The target is tenascin from Stichopus japonicus.

Target sequence: MNHSKFTAKMVGCCFRSEVGGSVSFYETWNNYRDGFGDLNSSFWLGNEKLHVISAQRDHQLRIDIWFNNTNDDSSYLHYNLFRVSSEATQYEITLGSYTGSYEYDYMDYHRDMKFSTYDQDNDLANQNCASTSYHPGGWWFNACHAIMLNGIYGNPWDTGICLFQRITRDKNCSVVAVDMKMKPL

Starting binder sequence: PGMSDEDYELDETVSKDDPDAEAKLRLIAERMKARIRKNVPDEERAKAHVAFVDSQLADAIEALK

Predicted starting complex, target first:
């Protein structure tokens, strides 16, 4: 029995989950806005819902990441504030102070970035980071990323974690599951 | 410097058996640091990202041995 992506108790809100790669995260702006996928497998809740929830009350963010390595180890990132702006400002992300498994704050490169999809490019790069030629999937791209969790399942090129292990083809850093959760302060 | 920051990423895959592997990793790291300095205007945050790239490069070079 692997972890349940859903709890019987509504203490926090899981808004992104990845198990098994059955749902494509290469989706349009509208689908990222409204949500897609399957709550029993992989899904994105919807940027508009993230906006409404985080605008009504301050929330914290927790990201849990599971790797396909010898020990099946997991890692986490935590931010003591998480806010997503309205569609009028392209669902810009605001993050508070970092704690987590890594010394390096992987989401710091993404602070105050707008959301981008392949059909709506709001990043800081010269080309569309979300395109099929680069990092297909919706994300708060800079130019392009230090971390990206909505890429092709099992493809280490997109995640950013394990930066040079990816480059030297060390497959120990393949991500096999991701949870992103928000919880009221 | 080319027309796009993404152009240099086409060379990011480096074989451990490549006799030029370390030189290629160092070149990739230099391009990443240049991108950080361009796109992270806060100097102290940019320094932290640059230090991270250098730390990851050092680990990758050690893994070649």

The structures here are computed rather than measured, so read every effect on binding as a prediction.

## Trial 1: positions 45 and 53

We begin in the binder's third helix, with R to S at position 45 and V to K at position 53. The starting design cannot be placed reliably on the target, so neither residue has contacts we can trust. With this pair included, the binder is predicted to underperform the start, which remains our baseline, the best design so far. The variant's placement is also uncertain, leaving the loss unexplained.

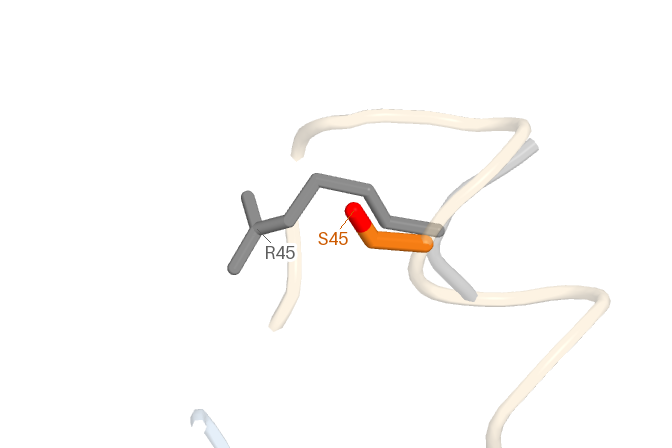
R to S at position 45, with the old binder laid onto the new pose; old side chains are gray, new ones orange, and target residues, when near enough to draw, blue. Throughout, dashed lines are the polar contacts of just the one model drawn; the text follows the consensus of the predictions, so the two can differ.

## Trial 2: position 38

Next comes K to A at position 38 in helix 2, where the lysine's contacts are likewise unknown. Checked in silico, this looks like an upgrade, and it becomes the baseline. The binder now has a credible pose, although its A38 makes no lasting contact with the target. Any benefit of removing the long, charged side chain is probably indirect.

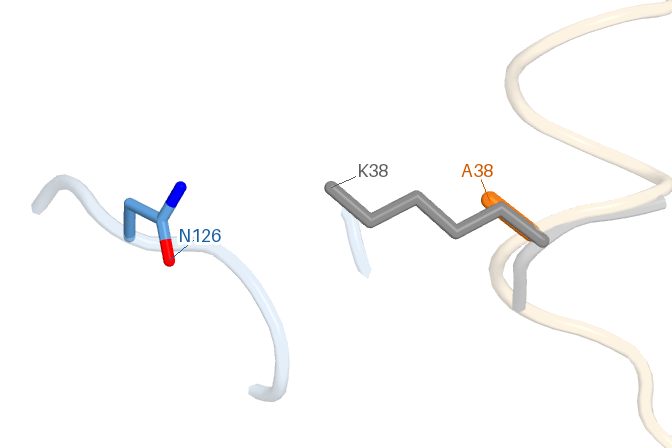
K to A at position 38, with target N126.

## Trial 3: position 25

The substitution is L to I at position 25 in helix 2, where leucine rests against target F164 and T168. All told, the variant is predicted to bind more weakly, so leucine stays. Isoleucine keeps target F164 but loses T168, and the pose shifts. It branches closer to the backbone than leucine, which suggests that shape matters here as well as hydrophobicity.

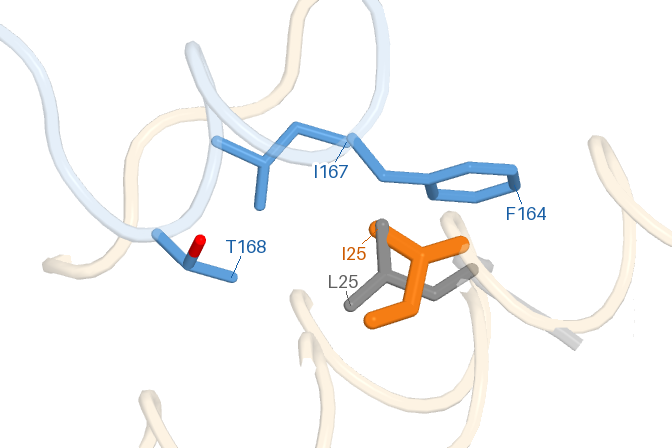
L to I at position 25, with target F164, I167 and T168.

## Trial 4: positions 11 and 45

This trial pairs D to M at position 11 with R to Q at position 45. Binder D11, in helix 1, lies near the similarly charged target D158. Binder R45 lies against target D108, forming a salt bridge and a hydrogen bond to its backbone.

With both included, the binder is expected to fall far below the baseline, and neither is kept. The variant no longer has a reliable pose. Glutamine cannot form the salt bridge, which is a plausible cause, but we cannot separate the two substitutions.

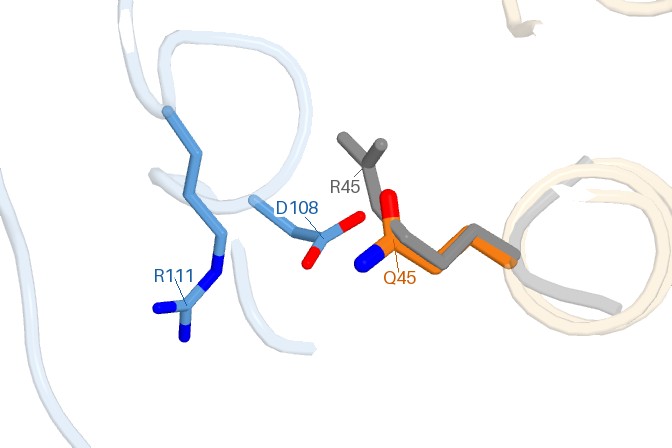
R to Q at position 45, with the variant laid onto the earlier pose beside target D108 and R111.

## Trial 5: positions 9 and 50

Here we have E to K at position 9 in helix 1 and V to L at position 50 in helix 3. Neither old residue touches the target consistently. In silico, the pair looks like an improvement, and both carry forward. The new residues make no steady contact either, so the interface does not explain the gain. Altered surface charge or better packing within the binder could contribute.

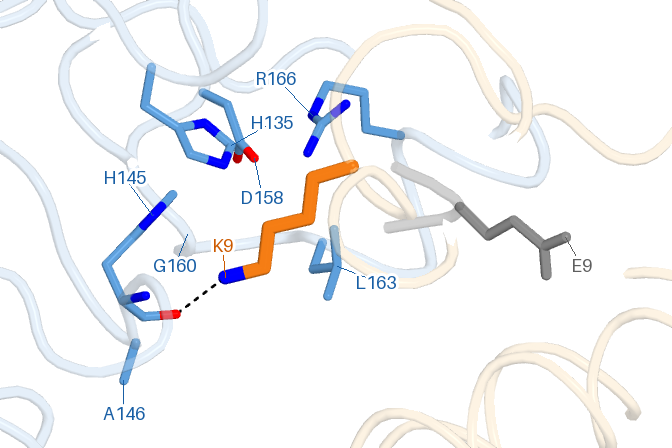
E to K at position 9, with the old binder laid onto the new pose and target residues including H135, D158 and R166.

## Trial 6: position 29

Now consider A to G at position 29 in helix 2, where alanine only grazes target F164. Overall, predicted binding is about the same, and the baseline stands. Glycine grazes the same ring, while binder Y8 gains contacts with target A125, H135 and A143. The alanine methyl group seems to add little.

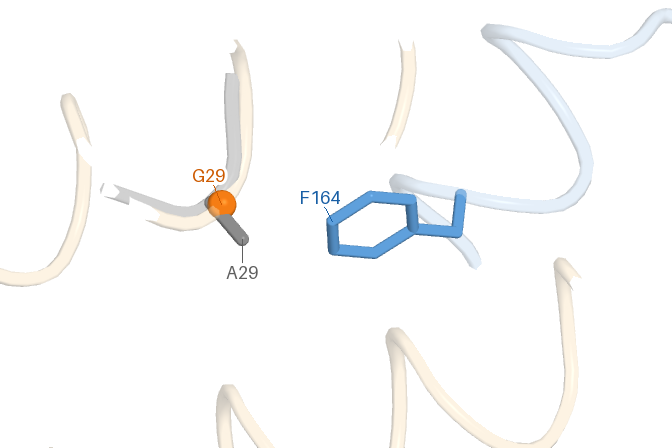
A to G at position 29, with target F164.

## Trial 7: positions 11 and 14

This trial combines D to L at position 11 with V to I at position 14, in the loop after helix 1. In the current baseline, binder D11 has no stable target partner, while binder V14 touches target I167 and shares a backbone hydrogen bond with it. As long as both substitutions are included, the binder is predicted to outbind the baseline by a wide margin, so this becomes the new baseline.

Binder L11 now nestles against target L163, F164 and I167, and binder I14 still touches I167, without the hydrogen bond. The pose shifts, bringing binder P1 onto target Y104, Y109 and A146, while binder T13 leaves target R169 and binder I28 leaves target I167. A carboxylate is costly to bury, whereas leucine suits a hydrophobic patch. That is a likely explanation, though the credit belongs to the pair.

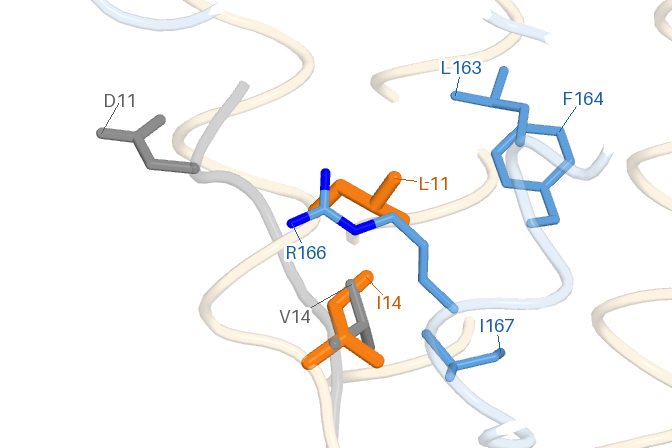
D to L at position 11 and V to I at position 14, with the old binder laid onto the new pose beside target L163, F164, R166 and I167.

## Trial 8: positions 5 and 52

The substitutions are D to S at position 5 in helix 1 and F to Y at position 52 in helix 3. The aspartate hydrogen-bonds to target T132 and the backbone of S133 and Y134; the phenylalanine leans on target Y104 and Y106.

Checked computationally, the pair looks like a wash and is set aside. Serine stays against target T132 and Y134 without the hydrogen bonds, while tyrosine keeps the aromatic contacts and adds a hydrogen bond to target Y106. The effects may cancel, or both may be small.

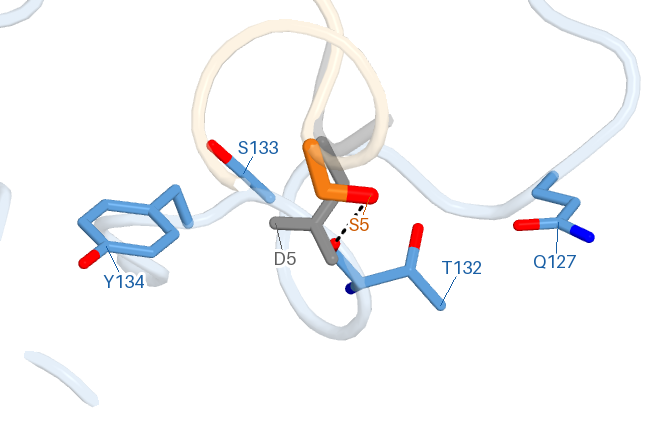
D to S at position 5, with target Q127, T132, S133 and Y134.

## Trial 9: positions 8 and 14

Next are Y to N at position 8 in helix 1 and I to T at position 14. The tyrosine contacts target Y134, H135, H145 and L163, and the isoleucine touches target I167.

All told, modelled binding is much the same, and the baseline holds. Of those partners, asparagine keeps only Y134, but it hydrogen-bonds to target D158 and R166; threonine still touches target I167. New polar contacts may compensate for the lost ring.

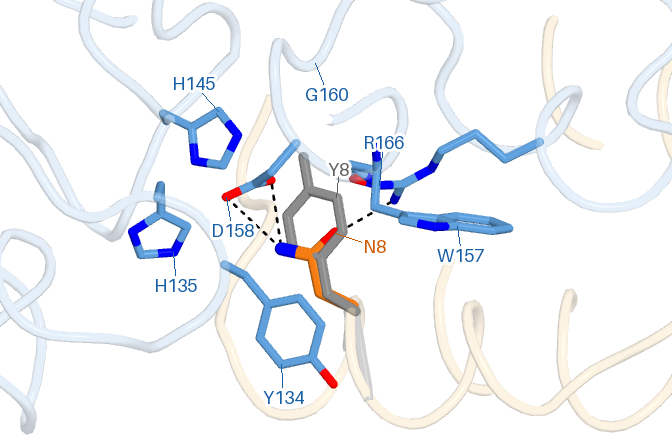
Y to N at position 8, with target residues including Y134, H145, D158 and R166.

## Trial 10: positions 4 and 60

Here S to V at position 4, in the opening loop, accompanies A to M at position 60 in helix 3. The serine hydrogen-bonds to target Q127, and the alanine sits against target F164.

With these included, the binder is expected to track the baseline closely, and neither is adopted. Valine touches target Q127 without a hydrogen bond, and methionine adds contact with target I167. Binder M3 and D5 lose hydrogen bonds to the target's backbone, possibly offsetting the extra packing.

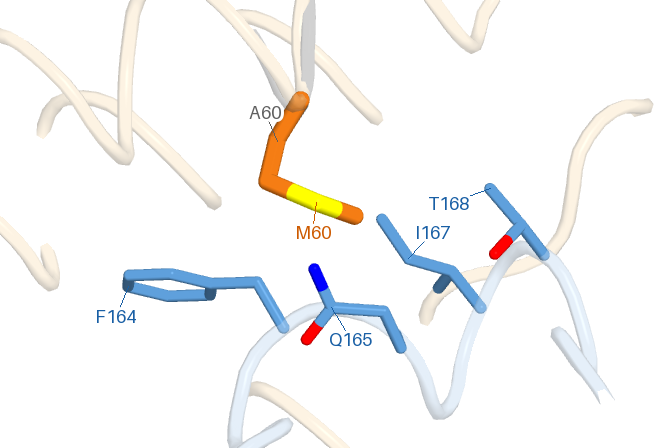
A to M at position 60, with target F164, Q165, I167 and T168.

## Trial 11: positions 52 and 57

F to Y at position 52 returns, now with L to Y at position 57 in the same helix. The phenylalanine contacts target Y104 and Y106, while the leucine just brushes target F164.

In silico, this looks like a draw, so the baseline stays. Binder Y52 adds contact with target L163 and a hydrogen bond to Y106, and binder Y57 meets target I167. Binder M3 and S4 lose contacts, so the interface may simply be rearranged.

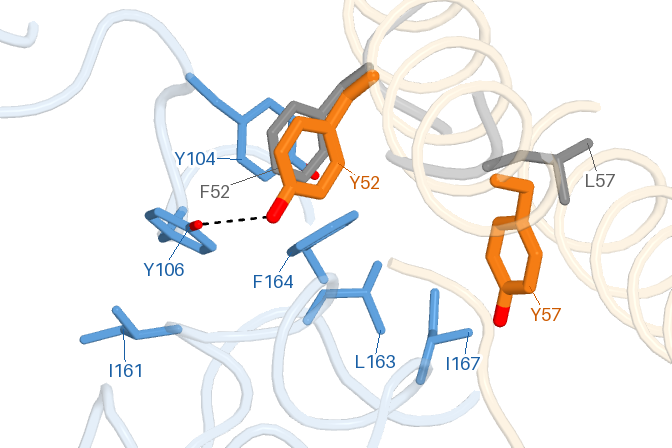
F to Y at position 52 and L to Y at position 57, with target residues including Y104, Y106, L163 and I167.

## Trial 12: position 4

S to T at position 4 changes the residue that hydrogen-bonds to target Q127. On balance, the variant is predicted to bind no differently, and serine stays. Threonine gives up that bond and touches target C144. As in trial 10, the bond appears dispensable, perhaps because water can replace it.

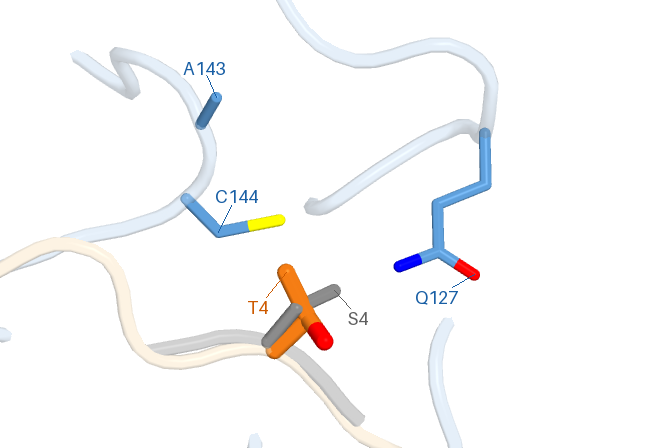
S to T at position 4, with target Q127, A143 and C144.

## Trial 13: position 57

L to M at position 57 replaces the leucine that skims target F164. With methionine included, predicted binding stays close to the baseline, which is retained. The flexible side chain settles more fully against that ring, but binder I28 and M32 lose target F164 and L163, respectively. One hydrophobic contact seems to be traded for others.

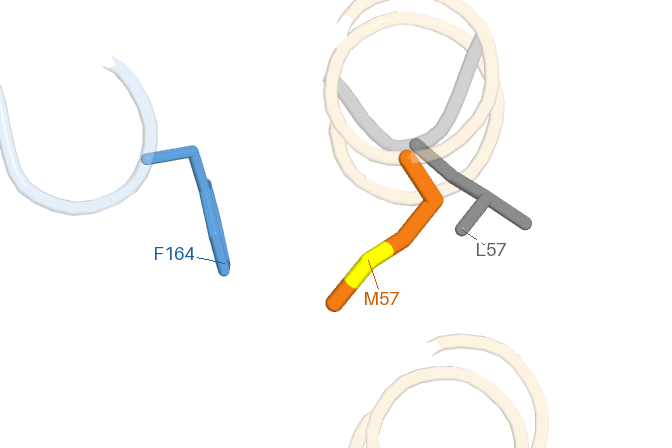
L to M at position 57, with target F164.

## Trial 14: position 32

In helix 2, M to S at position 32 shortens a side chain that rests on target L163. Checked in silico, it looks neutral and is not carried forward. Serine has no persistent target contact, while binder R35 picks up target A143. Since binder M3, Y8 and L11 also cover target L163, the methionine may be redundant.

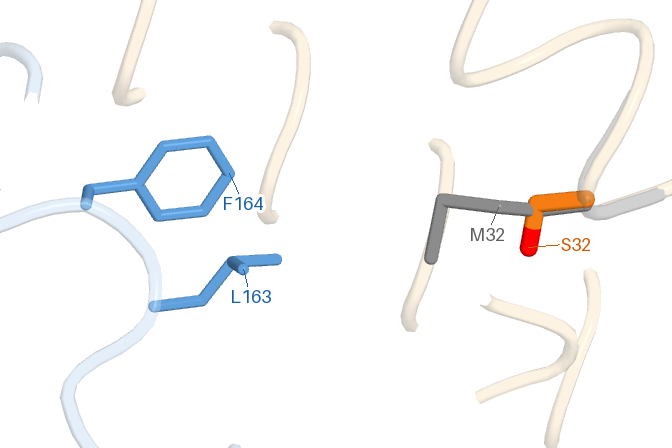
M to S at position 32, with target L163 and F164.

## Trial 15: position 45

R to S at position 45 now appears alone. The arginine holds target D108 through a salt bridge and a hydrogen bond to its backbone, and also lies against the positively charged target R111. All told, the variant is predicted to bind far more weakly, so arginine stays.

Serine hydrogen-bonds to target D108 but offers neither charge nor reach. Binder M3 and S4 also lose hydrogen bonds to target C144, H145 and Q127. This single substitution isolates the arginine's importance, and suggests that its grip on target D108 steadies the wider interface despite the nearby like charge.

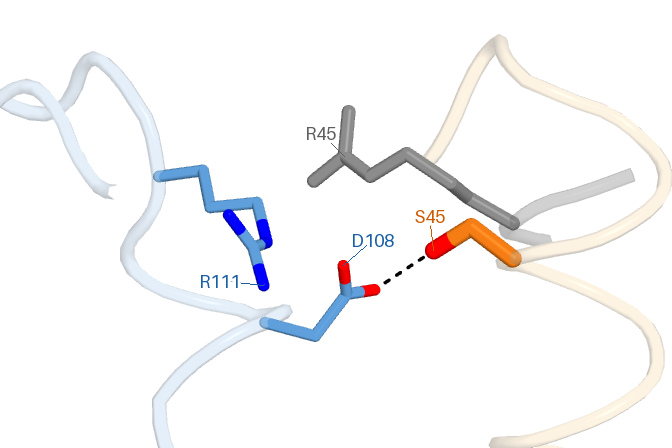
R to S at position 45, with target D108 and R111.

## Trial 16: position 60

A to Q at position 60 puts a longer, polar side chain where alanine touches target F164. With glutamine included, the binder is expected to roughly match the baseline, and alanine is kept. Glutamine touches the same ring, so this position appears to have spare room without rewarding extra bulk.

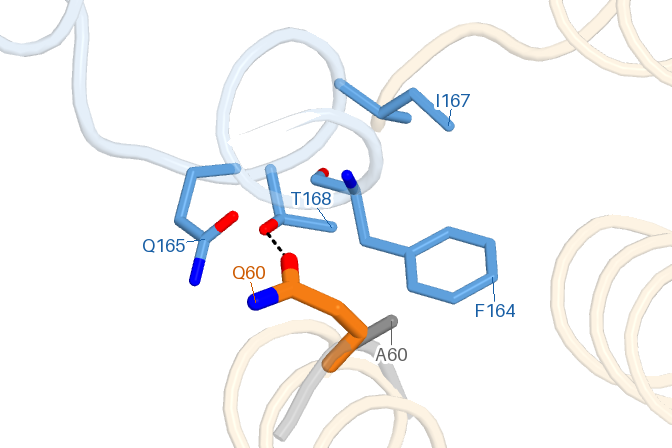
A to Q at position 60, with target F164, Q165, I167 and T168.

## Trial 17: positions 12 and 52

This trial joins E to I at position 12 in helix 1 with F to I at position 52. The glutamate touches and hydrogen-bonds to target Y134, and the phenylalanine lies against target Y104 and Y106. Checked in silico, the pair looks like a large downgrade and is dropped.

Binder I12 loses hold of target Y134, while binder I52 still reaches both of its tyrosines. Binder S4, D5 and Y8 also lose hydrogen bonds. A loosened helix 1, the missing aromatic ring, or both could be responsible.

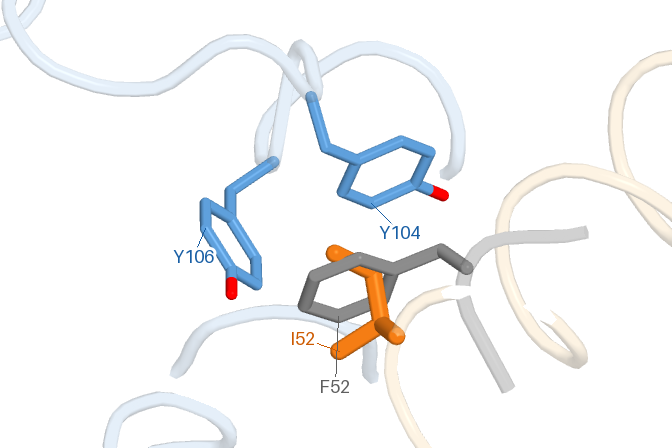
F to I at position 52, with target Y104 and Y106.

## The resulting design

The best design is the baseline set in trial 7. It carries E to K at position 9, D to L at position 11, V to I at position 14, K to A at position 38 and V to L at position 50. It is predicted to bind far better than the start, with a confidently modelled interface.

Final binder sequence: PGMSDEDYKLLETISKDDPDAEAKLRLIAERMKARIRANVPDEERAKAHLAFVDSQLADAIEALK

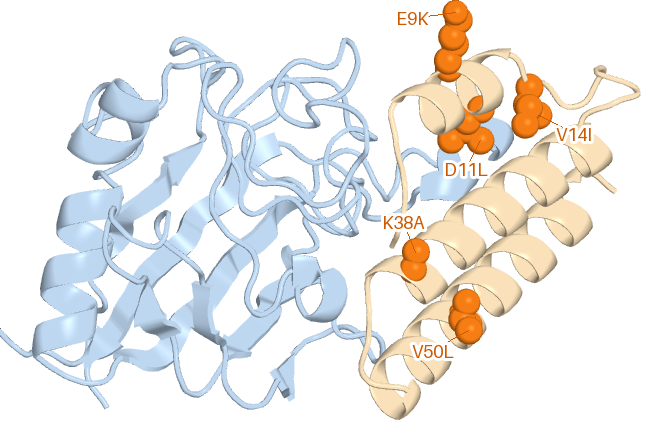
The final complex, with the target pale blue, the binder pale orange and side chains that differ from the start as orange spheres.

## What this target wants

The predictions favor hydrophobic cover for target L163, F164 and I167, notably leucines at binder positions 11 and 25. They also favor a long, positive arginine at position 45 facing target D108, which binder H49 contacts too. An aromatic ring at position 52 against target Y104 and Y106, and a hydrogen-bonding glutamate at position 12 beside target Y134, look worth preserving, though their separate contributions are unresolved. The binder's opening loop adds backbone hydrogen bonds to target C144 and H145.

The same predictions argue against removing the arginine at position 45, placing isoleucine at position 25, or placing it at positions 12 and 52 together. The alternatives tried at binder positions 4, 29, 32, 57 and 60 are tolerated but bring no clear predicted gain, even when they add contacts.